Interviewer: The target is the phosphohistidine phosphatase SixA from Oceanospirillales: MSTRLLLMRHGEAEAMVGKDEDRALTALGEQQVIASAGVLAAYGVQRILASPYKRAQQTAALVGKTLGTPFTTSELLVPEADPASALQTLPLEDEVLLLVCHMPLVSRMAGWLVEGEGAWGPGFGTADVAVIEAEWVGPGLGVMRAMLGPRGHL

The starting design is a 66-residue minibinder: MTEKEMKKKMLKEIADAGVKEFLALEAYANKTGDEELLEKTDDGLDLFMNIMAAAQKEVNKMPDNQ

Predicted complex (target, then binder):
């Protein structure tokens, strides 16, 4: 089984007025996401899963519109989710999958895939994307190929 | 426990503690509507995680029996 995982942090979001899950992307956040989606076009994204939080939903919708790829929602990608549990439970197939979620979860997932149990990955700016390849999904079994962002390769 | 395992555990504990404090500050900035603080807190968390990732990477280069 071989998987290319693209781990994306949502775009810049507004400060909370009510509930955190309802924070929307700023105008700049939308621009960041559209720019990152342009960079993602070369990666052949086949499926998008997003956190139910509004900022992640909006991010996934913009990426999906740009790439012509629909997205679905996963409760396993909420900010407080456990990275190992999420990555072992998600229906990861032999495909190019984009996951849209949050700091710190996105960094923890990258760390778990590349470095193993309890590890952290690098920091993610808003709309940054880590490109990880793994023959098998498991702790320390992945290789980080690139970090992408609104300004291109990082 | 090996030296490598000890250092990995220590760095994980430091990272977990730091992330907890940044998230608390983020929650404060969100609740009070302080957009500048929110932005600085998010930038700070990003920088902190890069520092921790670099430290972890150096430990991971150690032999497993050291």
């Amino acid at each position: 089984m071989s998987t290319r995982l693209l781990l994306m942090r949502h775009g810049e979001a507004e400060a909370m007025v009510g509930k955190d899950e309802d924070r929307a992307l700023t105008a700049l956040g939308e621009q960041q996401v559209i720019a990152s989606a342009g960079v993602l076009a070369a990666y052949g994204v086949q499926r998008i899963l997003a956190s139910p939080y509004k900022r992640a939903q909006q991010t996934a919708a913009l990426v999906g519109k740009t790439l012509g790829t629909p997205f679905t929602t996963s409760e396993l990608l909420v900010p407080e989710a456990d990275p190992a549990s999420a990555l072992q439970t998600l229906p990861l197939e032999d495909e190019v999958l984009l996951l849209v979620c949050h700091m710190p979860l996105v960094s923890r997932m990258a760390g778990w895939l590349v470095e193993g149990e309890g590890a952290w990955g690098p920091g993610f700016g808003t709309a940054d994307v880590a490109v990880i390849e793994a023959e098998w999904v498991g702790p320390g079994l992945g290789v980080m190929r690139a970090m992408l962002g609104p300004r291109g390769h990082l | 426990m090996t030296e490598k395992e000890m250092k990995k555990k220590m760095l994980k504990e430091i990272a977990d503690a730091g992330v907890k404090e940044f998230l608390a500050l983020e929650a404060y900035a969100n609740k009070t509507g302080d957009e500048e603080l929110l932005e600085k807190t998010d930038d700070g968390l990003d920088l902190f995680m890069n520092i921790m990732a670099a430290a972890q990477k150096e430990v991971n280069k150690m032999p497993d029996n050291q």

Where does it sit?

Designer: Two binder helices lie against the target's loop around Trp120 and Gly123, and the nearby Met103 and Pro104. All structures and binding outcomes here are computed predictions, not measurements.

Interviewer: Would replacing the binder's Val19 with Lys and Gln56 with Ala leave it binding any differently?

Designer: Yes, more weakly, the prediction says. Val19, in the first helix, rests on target Pro104 and Trp120, while Gln56, in the second, hydrogen-bonds to the Trp120 backbone. The variant cannot be placed reliably, and either replacement could be responsible. The starting design remains the baseline, the design each trial builds on.

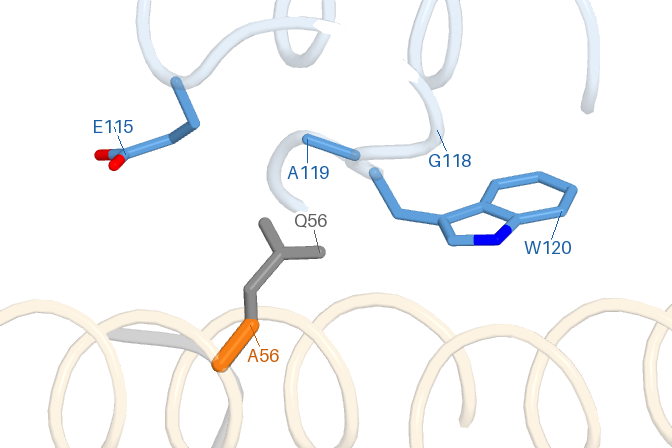
Binder Gln56 to Ala, overlaid on the earlier pose, with the old side chain gray, the new one orange, and target Glu115, Gly118, Ala119 and Trp120 blue. Only one of the repeated predictions is pictured each time, with dashes for its possible hydrogen bonds; the description keeps to bonds found in a majority of the models.

Interviewer: Does Gln56 to Glu alone do anything to binding?

Designer: Yes, it weakens predicted binding and leaves the pose uncertain. Glutamate cannot donate a hydrogen bond to the target's backbone as glutamine can, which may be the problem.

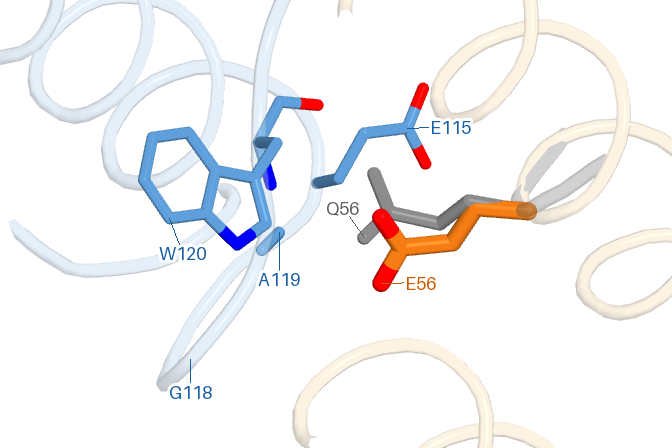
Binder Gln56 to Glu, overlaid on the earlier pose, beside target Glu115, Ala119 and Trp120.

Interviewer: Does binding survive Leu38 to Tyr intact?

Designer: Yes, intact, as modelled. This second-helix position trades contact with target Ala15 for a hydrogen bond to target Arg23, apparently an even exchange. The baseline keeps leucine.

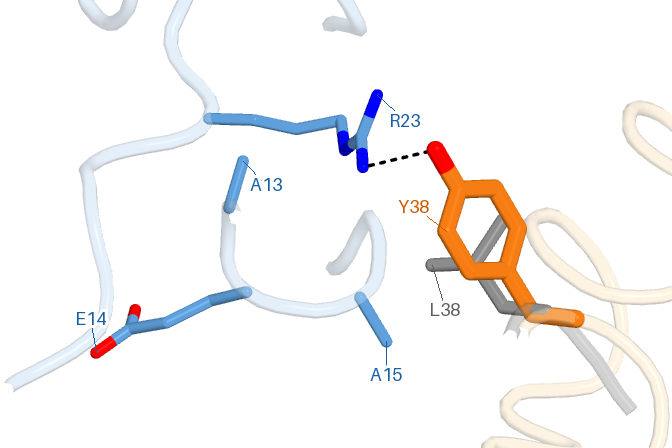
Binder Leu38 to Tyr, with target Ala15 and Arg23.

Interviewer: Would the binder's own Ala15 to Phe make it bind differently?

Designer: Yes, it is expected to bind more weakly, with no dependable pose. This first-helix alanine sits against target Trp120, probably leaving too little room for a ring.

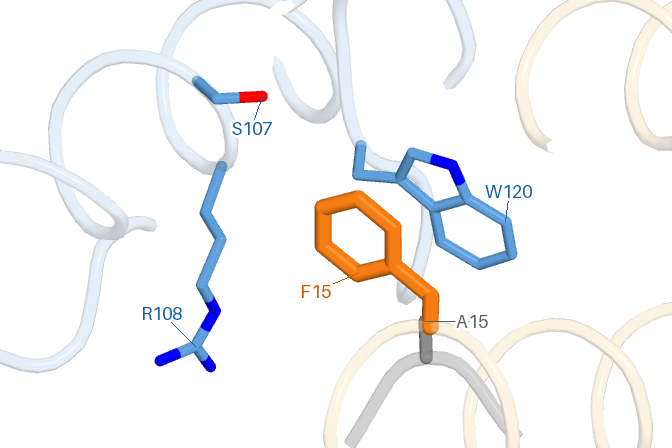
Binder Ala15 to Phe, with target Ser107, Arg108 and Trp120.

Interviewer: Do Lys12 to Met and Ala53 to Phe together do anything?

Designer: Yes, they greatly strengthen predicted binding, and both enter the baseline. Met12 keeps lysine's contact with target Gly118. Ala53 only grazes the target loop, whereas Phe53 lies against Gly121 and Pro122, and binder Gln56 gains contact with target Glu115. Glycine and proline offer a good surface for a ring, but the trial does not separate the replacements.

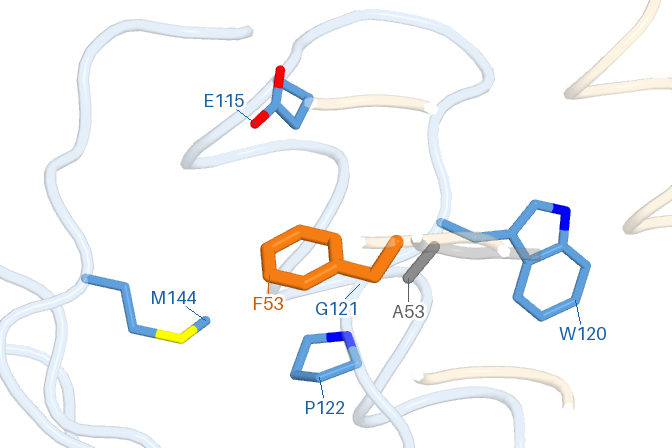
Binder Ala53 to Phe, with target Trp120, Gly121, Pro122 and Met144.

Interviewer: Does binding come through Asp16 to Leu intact?

Designer: No, predicted binding weakens sharply, and the placement is unreliable. Asp16, in the first helix, hydrogen-bonds to target Trp120. Leucine's side chain cannot, which plausibly explains the loss.

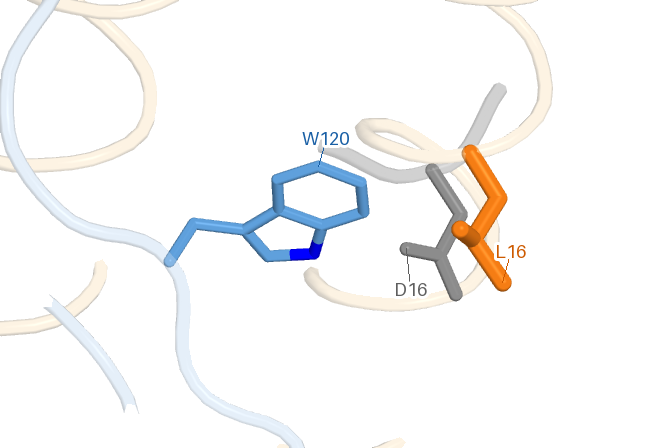
Binder Asp16 to Leu, with target Trp120.

Interviewer: Would Val19 to Met with Phe53 to Arg bind any differently from the baseline?

Designer: Yes, more weakly, as computed. Arg53 still meets target Gly121 and Pro122, while Met19 trades target Trp120 for Met103. The binder shifts, gaining some nonpolar contacts but losing its Asp16 bond to Trp120, its Asp42 salt bridge to target Arg9 and its Leu45 contact with Met103. Those losses may outweigh the gains.

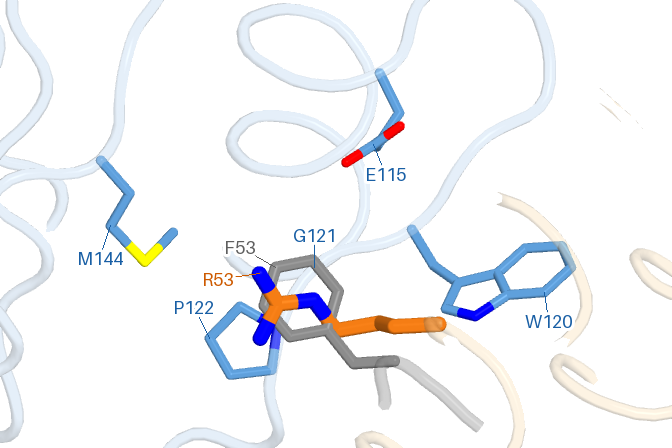
Binder Phe53 to Arg, with target Gly121, Pro122 and Met144.

Interviewer: Does Asp16 to Ile with Asn30 to Thr affect binding at all?

Designer: Yes, predicted binding falls steeply, with no trustworthy pose. In the baseline, first-helix Asn30 touches target Met16. Its role is unresolved, since losing the Asp16 hydrogen bond could be enough.

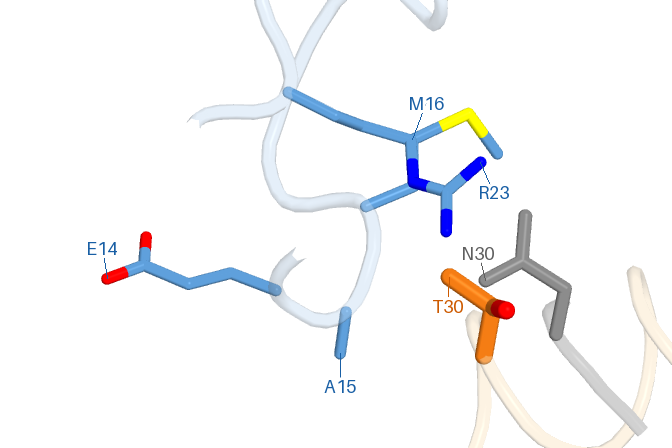
Binder Asn30 to Thr, with target Ala15, Met16 and Arg23.

Interviewer: Does binding survive Leu23 to Phe and Leu45 to Lys intact?

Designer: No, it is predicted to weaken. Phe23 keeps leucine's contact with target Pro104, but Lys45 loses Met103 and finds no stable partner. Binder Met49 and Phe53 pick up target Met103 and Glu115 respectively. A charge may suit position 45 poorly, though Phe23 could also contribute.

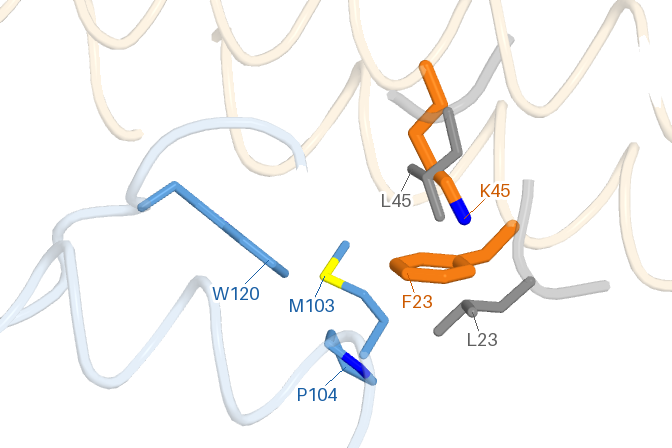
Binder Leu23 to Phe and Leu45 to Lys, with target Met103, Pro104 and Trp120.

Interviewer: Would Asn50 to Met leave binding any different?

Designer: Yes, far weaker in the prediction. Asn50, in the second helix, hydrogen-bonds to the backbone of target Gly123, which methionine only brushes. The lost bond probably dominates, even though binder Asp46 no longer sits near the like charge of target Asp128.

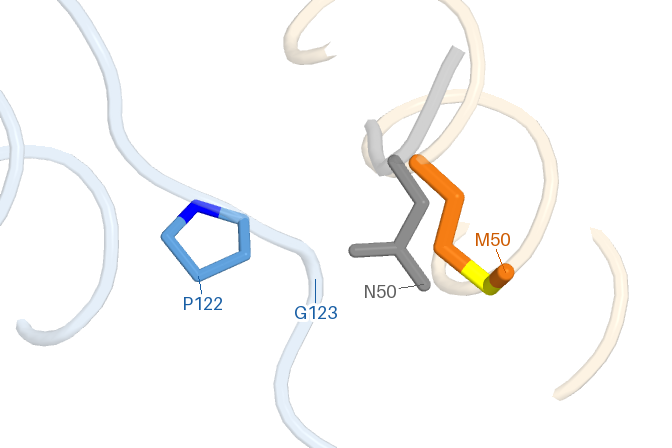
Binder Asn50 to Met, with target Pro122 and Gly123.

Interviewer: Do Met49 to Tyr and Lys57 to Pro do anything to binding?

Designer: Yes, they greatly weaken modelled binding and leave the pose unresolved. Met49 nestles against target Trp120 and Gly123, while Lys57 hardly reaches Glu115. Tyrosine might crowd the loop, proline might disrupt the second helix, or both.

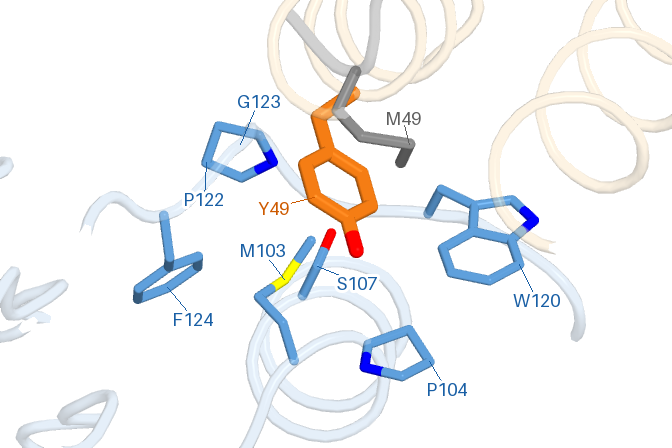
Binder Met49 to Tyr, overlaid on the earlier pose, with target Met103, Trp120 and Gly123.

Interviewer: Does binding stay intact with Asp16 to Gln and Asn30 to Gly?

Designer: No, it is expected to weaken severely. Gln16 scarcely meets target Trp120, and Gly30 gives up most of the contact with target Met16. Polarity alone may be insufficient at position 16, although glycine could also destabilize the helix.

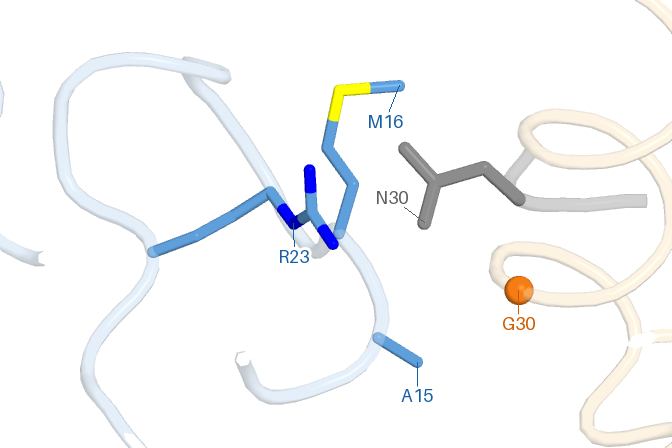
Binder Asn30 to Gly, with target Ala15, Met16 and Arg23.

Interviewer: Would Asn50 to Ile bind any differently from the baseline?

Designer: Yes, far more weakly by prediction, with no reliable placement. Like methionine, isoleucine cannot replace asparagine's hydrogen bond to target Gly123, reinforcing the inference that this bond matters.

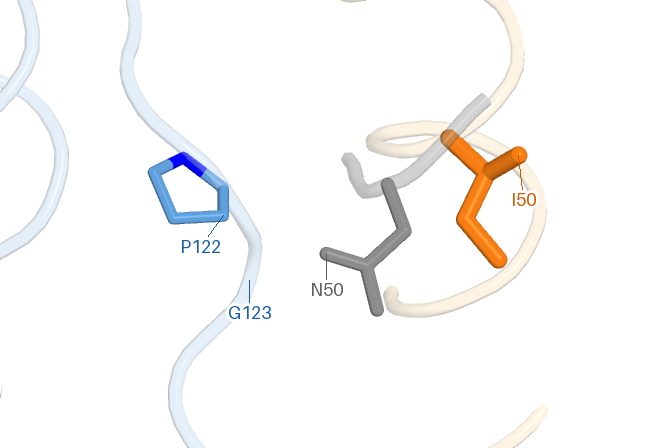
Binder Asn50 to Ile, with target Pro122 and Gly123.

Interviewer: Does Met49 to Leu do anything at all?

Designer: Yes, it greatly strengthens predicted binding and joins the baseline. Leucine touches the same target residues, Trp120 and Gly123. Elsewhere, binder Met12 gains target Ala119, and binder Asp46 is no longer close to target Asp128. The shorter, less flexible side chain may seat better, but the contacts do not fully explain so large a gain.

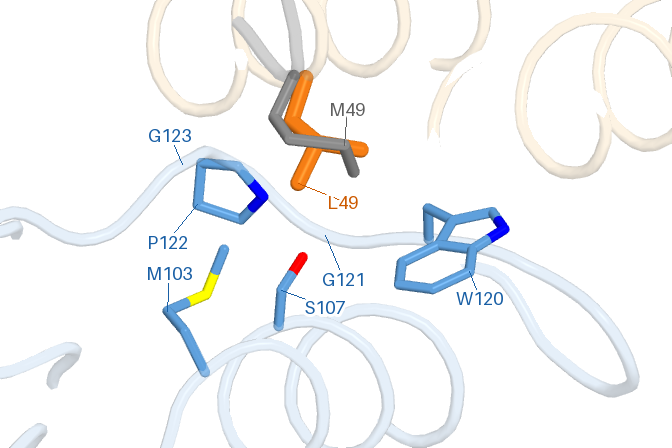
Binder Met49 to Leu, with target Met103, Trp120 and Gly123.

Interviewer: Does binding survive Glu35 to Met intact?

Designer: Yes, it is essentially unchanged as computed. Methionine rests on target Ala15, which glutamate only skims, but that contact seems to add little. The baseline keeps Glu35.

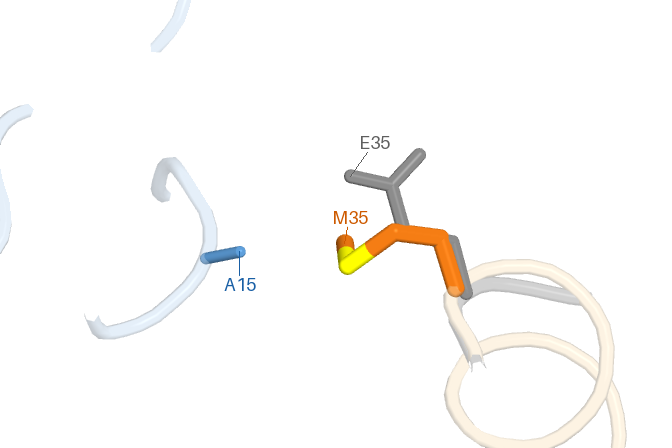
Binder Glu35 to Met, with target Ala15.

Interviewer: Would Asp46 to Ile make the design bind differently?

Designer: Yes, more strongly, the prediction says, so it is carried forward. Ile46, in the second helix, keeps the contact with target Gly123 and adds Phe124. A nonpolar side chain probably suits this patch better than a charge that is costly to bury.

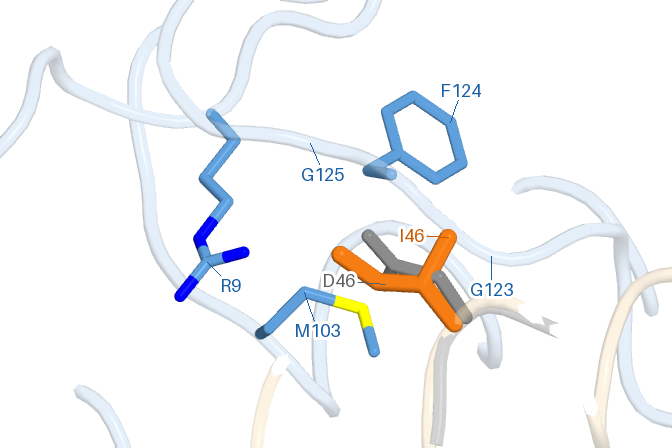
Binder Asp46 to Ile, with target Met103, Gly123 and Phe124.

Interviewer: Does changing Leu49 back to Met do anything now?

Designer: Yes, it weakens predicted binding, so leucine stays. Both touch target Trp120 and Gly123. With methionine, binder Phe53 loses target Met144, while binder Val19 and Leu38 gain target Pro104 and Ala15. That exchange gives no clear explanation, but leucine is favored with either Asp or Ile at position 46.

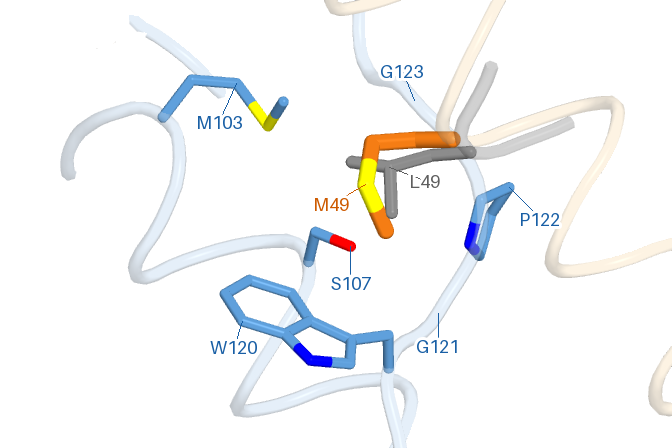
Binder Leu49 to Met, with target Met103, Trp120 and Gly123.

Interviewer: Which design comes out best overall?

Designer: The one carrying Lys12 to Met, Asp46 to Ile, Met49 to Leu and Ala53 to Phe. It is predicted to bind far better than the start, with a confidently modelled interface: MTEKEMKKKMLMEIADAGVKEFLALEAYANKTGDEELLEKTDDGLILFLNIMFAAQKEVNKMPDNQ

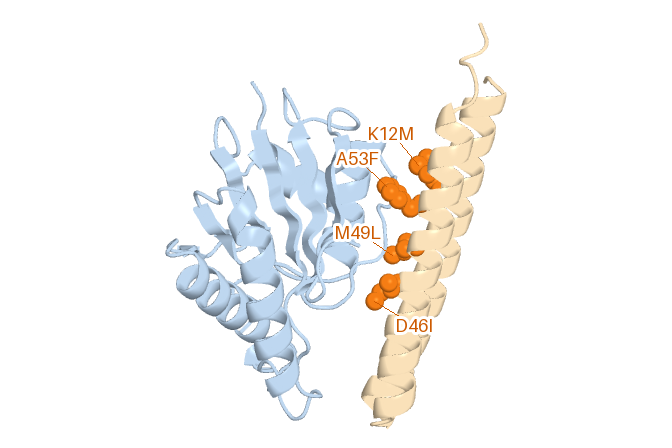
The whole final complex, with the target pale blue, the binder pale orange and side chains that differ from the start as orange spheres.

Interviewer: What does this target want from a binder?

Designer: The predictions favor well-fitted nonpolar side chains along the target loop from Gly118 to Phe124. Binder Leu49 and Ile46 each help as single replacements, while Met12 and Phe53 are supported as a pair. A small Ala15 is favored against target Trp120. Binder Val19, Leu23 and Leu45 cover target Trp120, Pro104 and Met103, though their individual importance is unresolved.

They also favor keeping specific polar partners: binder Asp16, which hydrogen-bonds to target Trp120 and forms a salt bridge with Arg108 in the final model, and the binder's Asn50 and Gln56 amides, which bond to the loop's backbone. They argue against nonpolar replacements at binder positions 16 and 50, a bulky ring at 15 and an acid at 56. New contacts from positions 35 and 38 bring no clear predicted gain.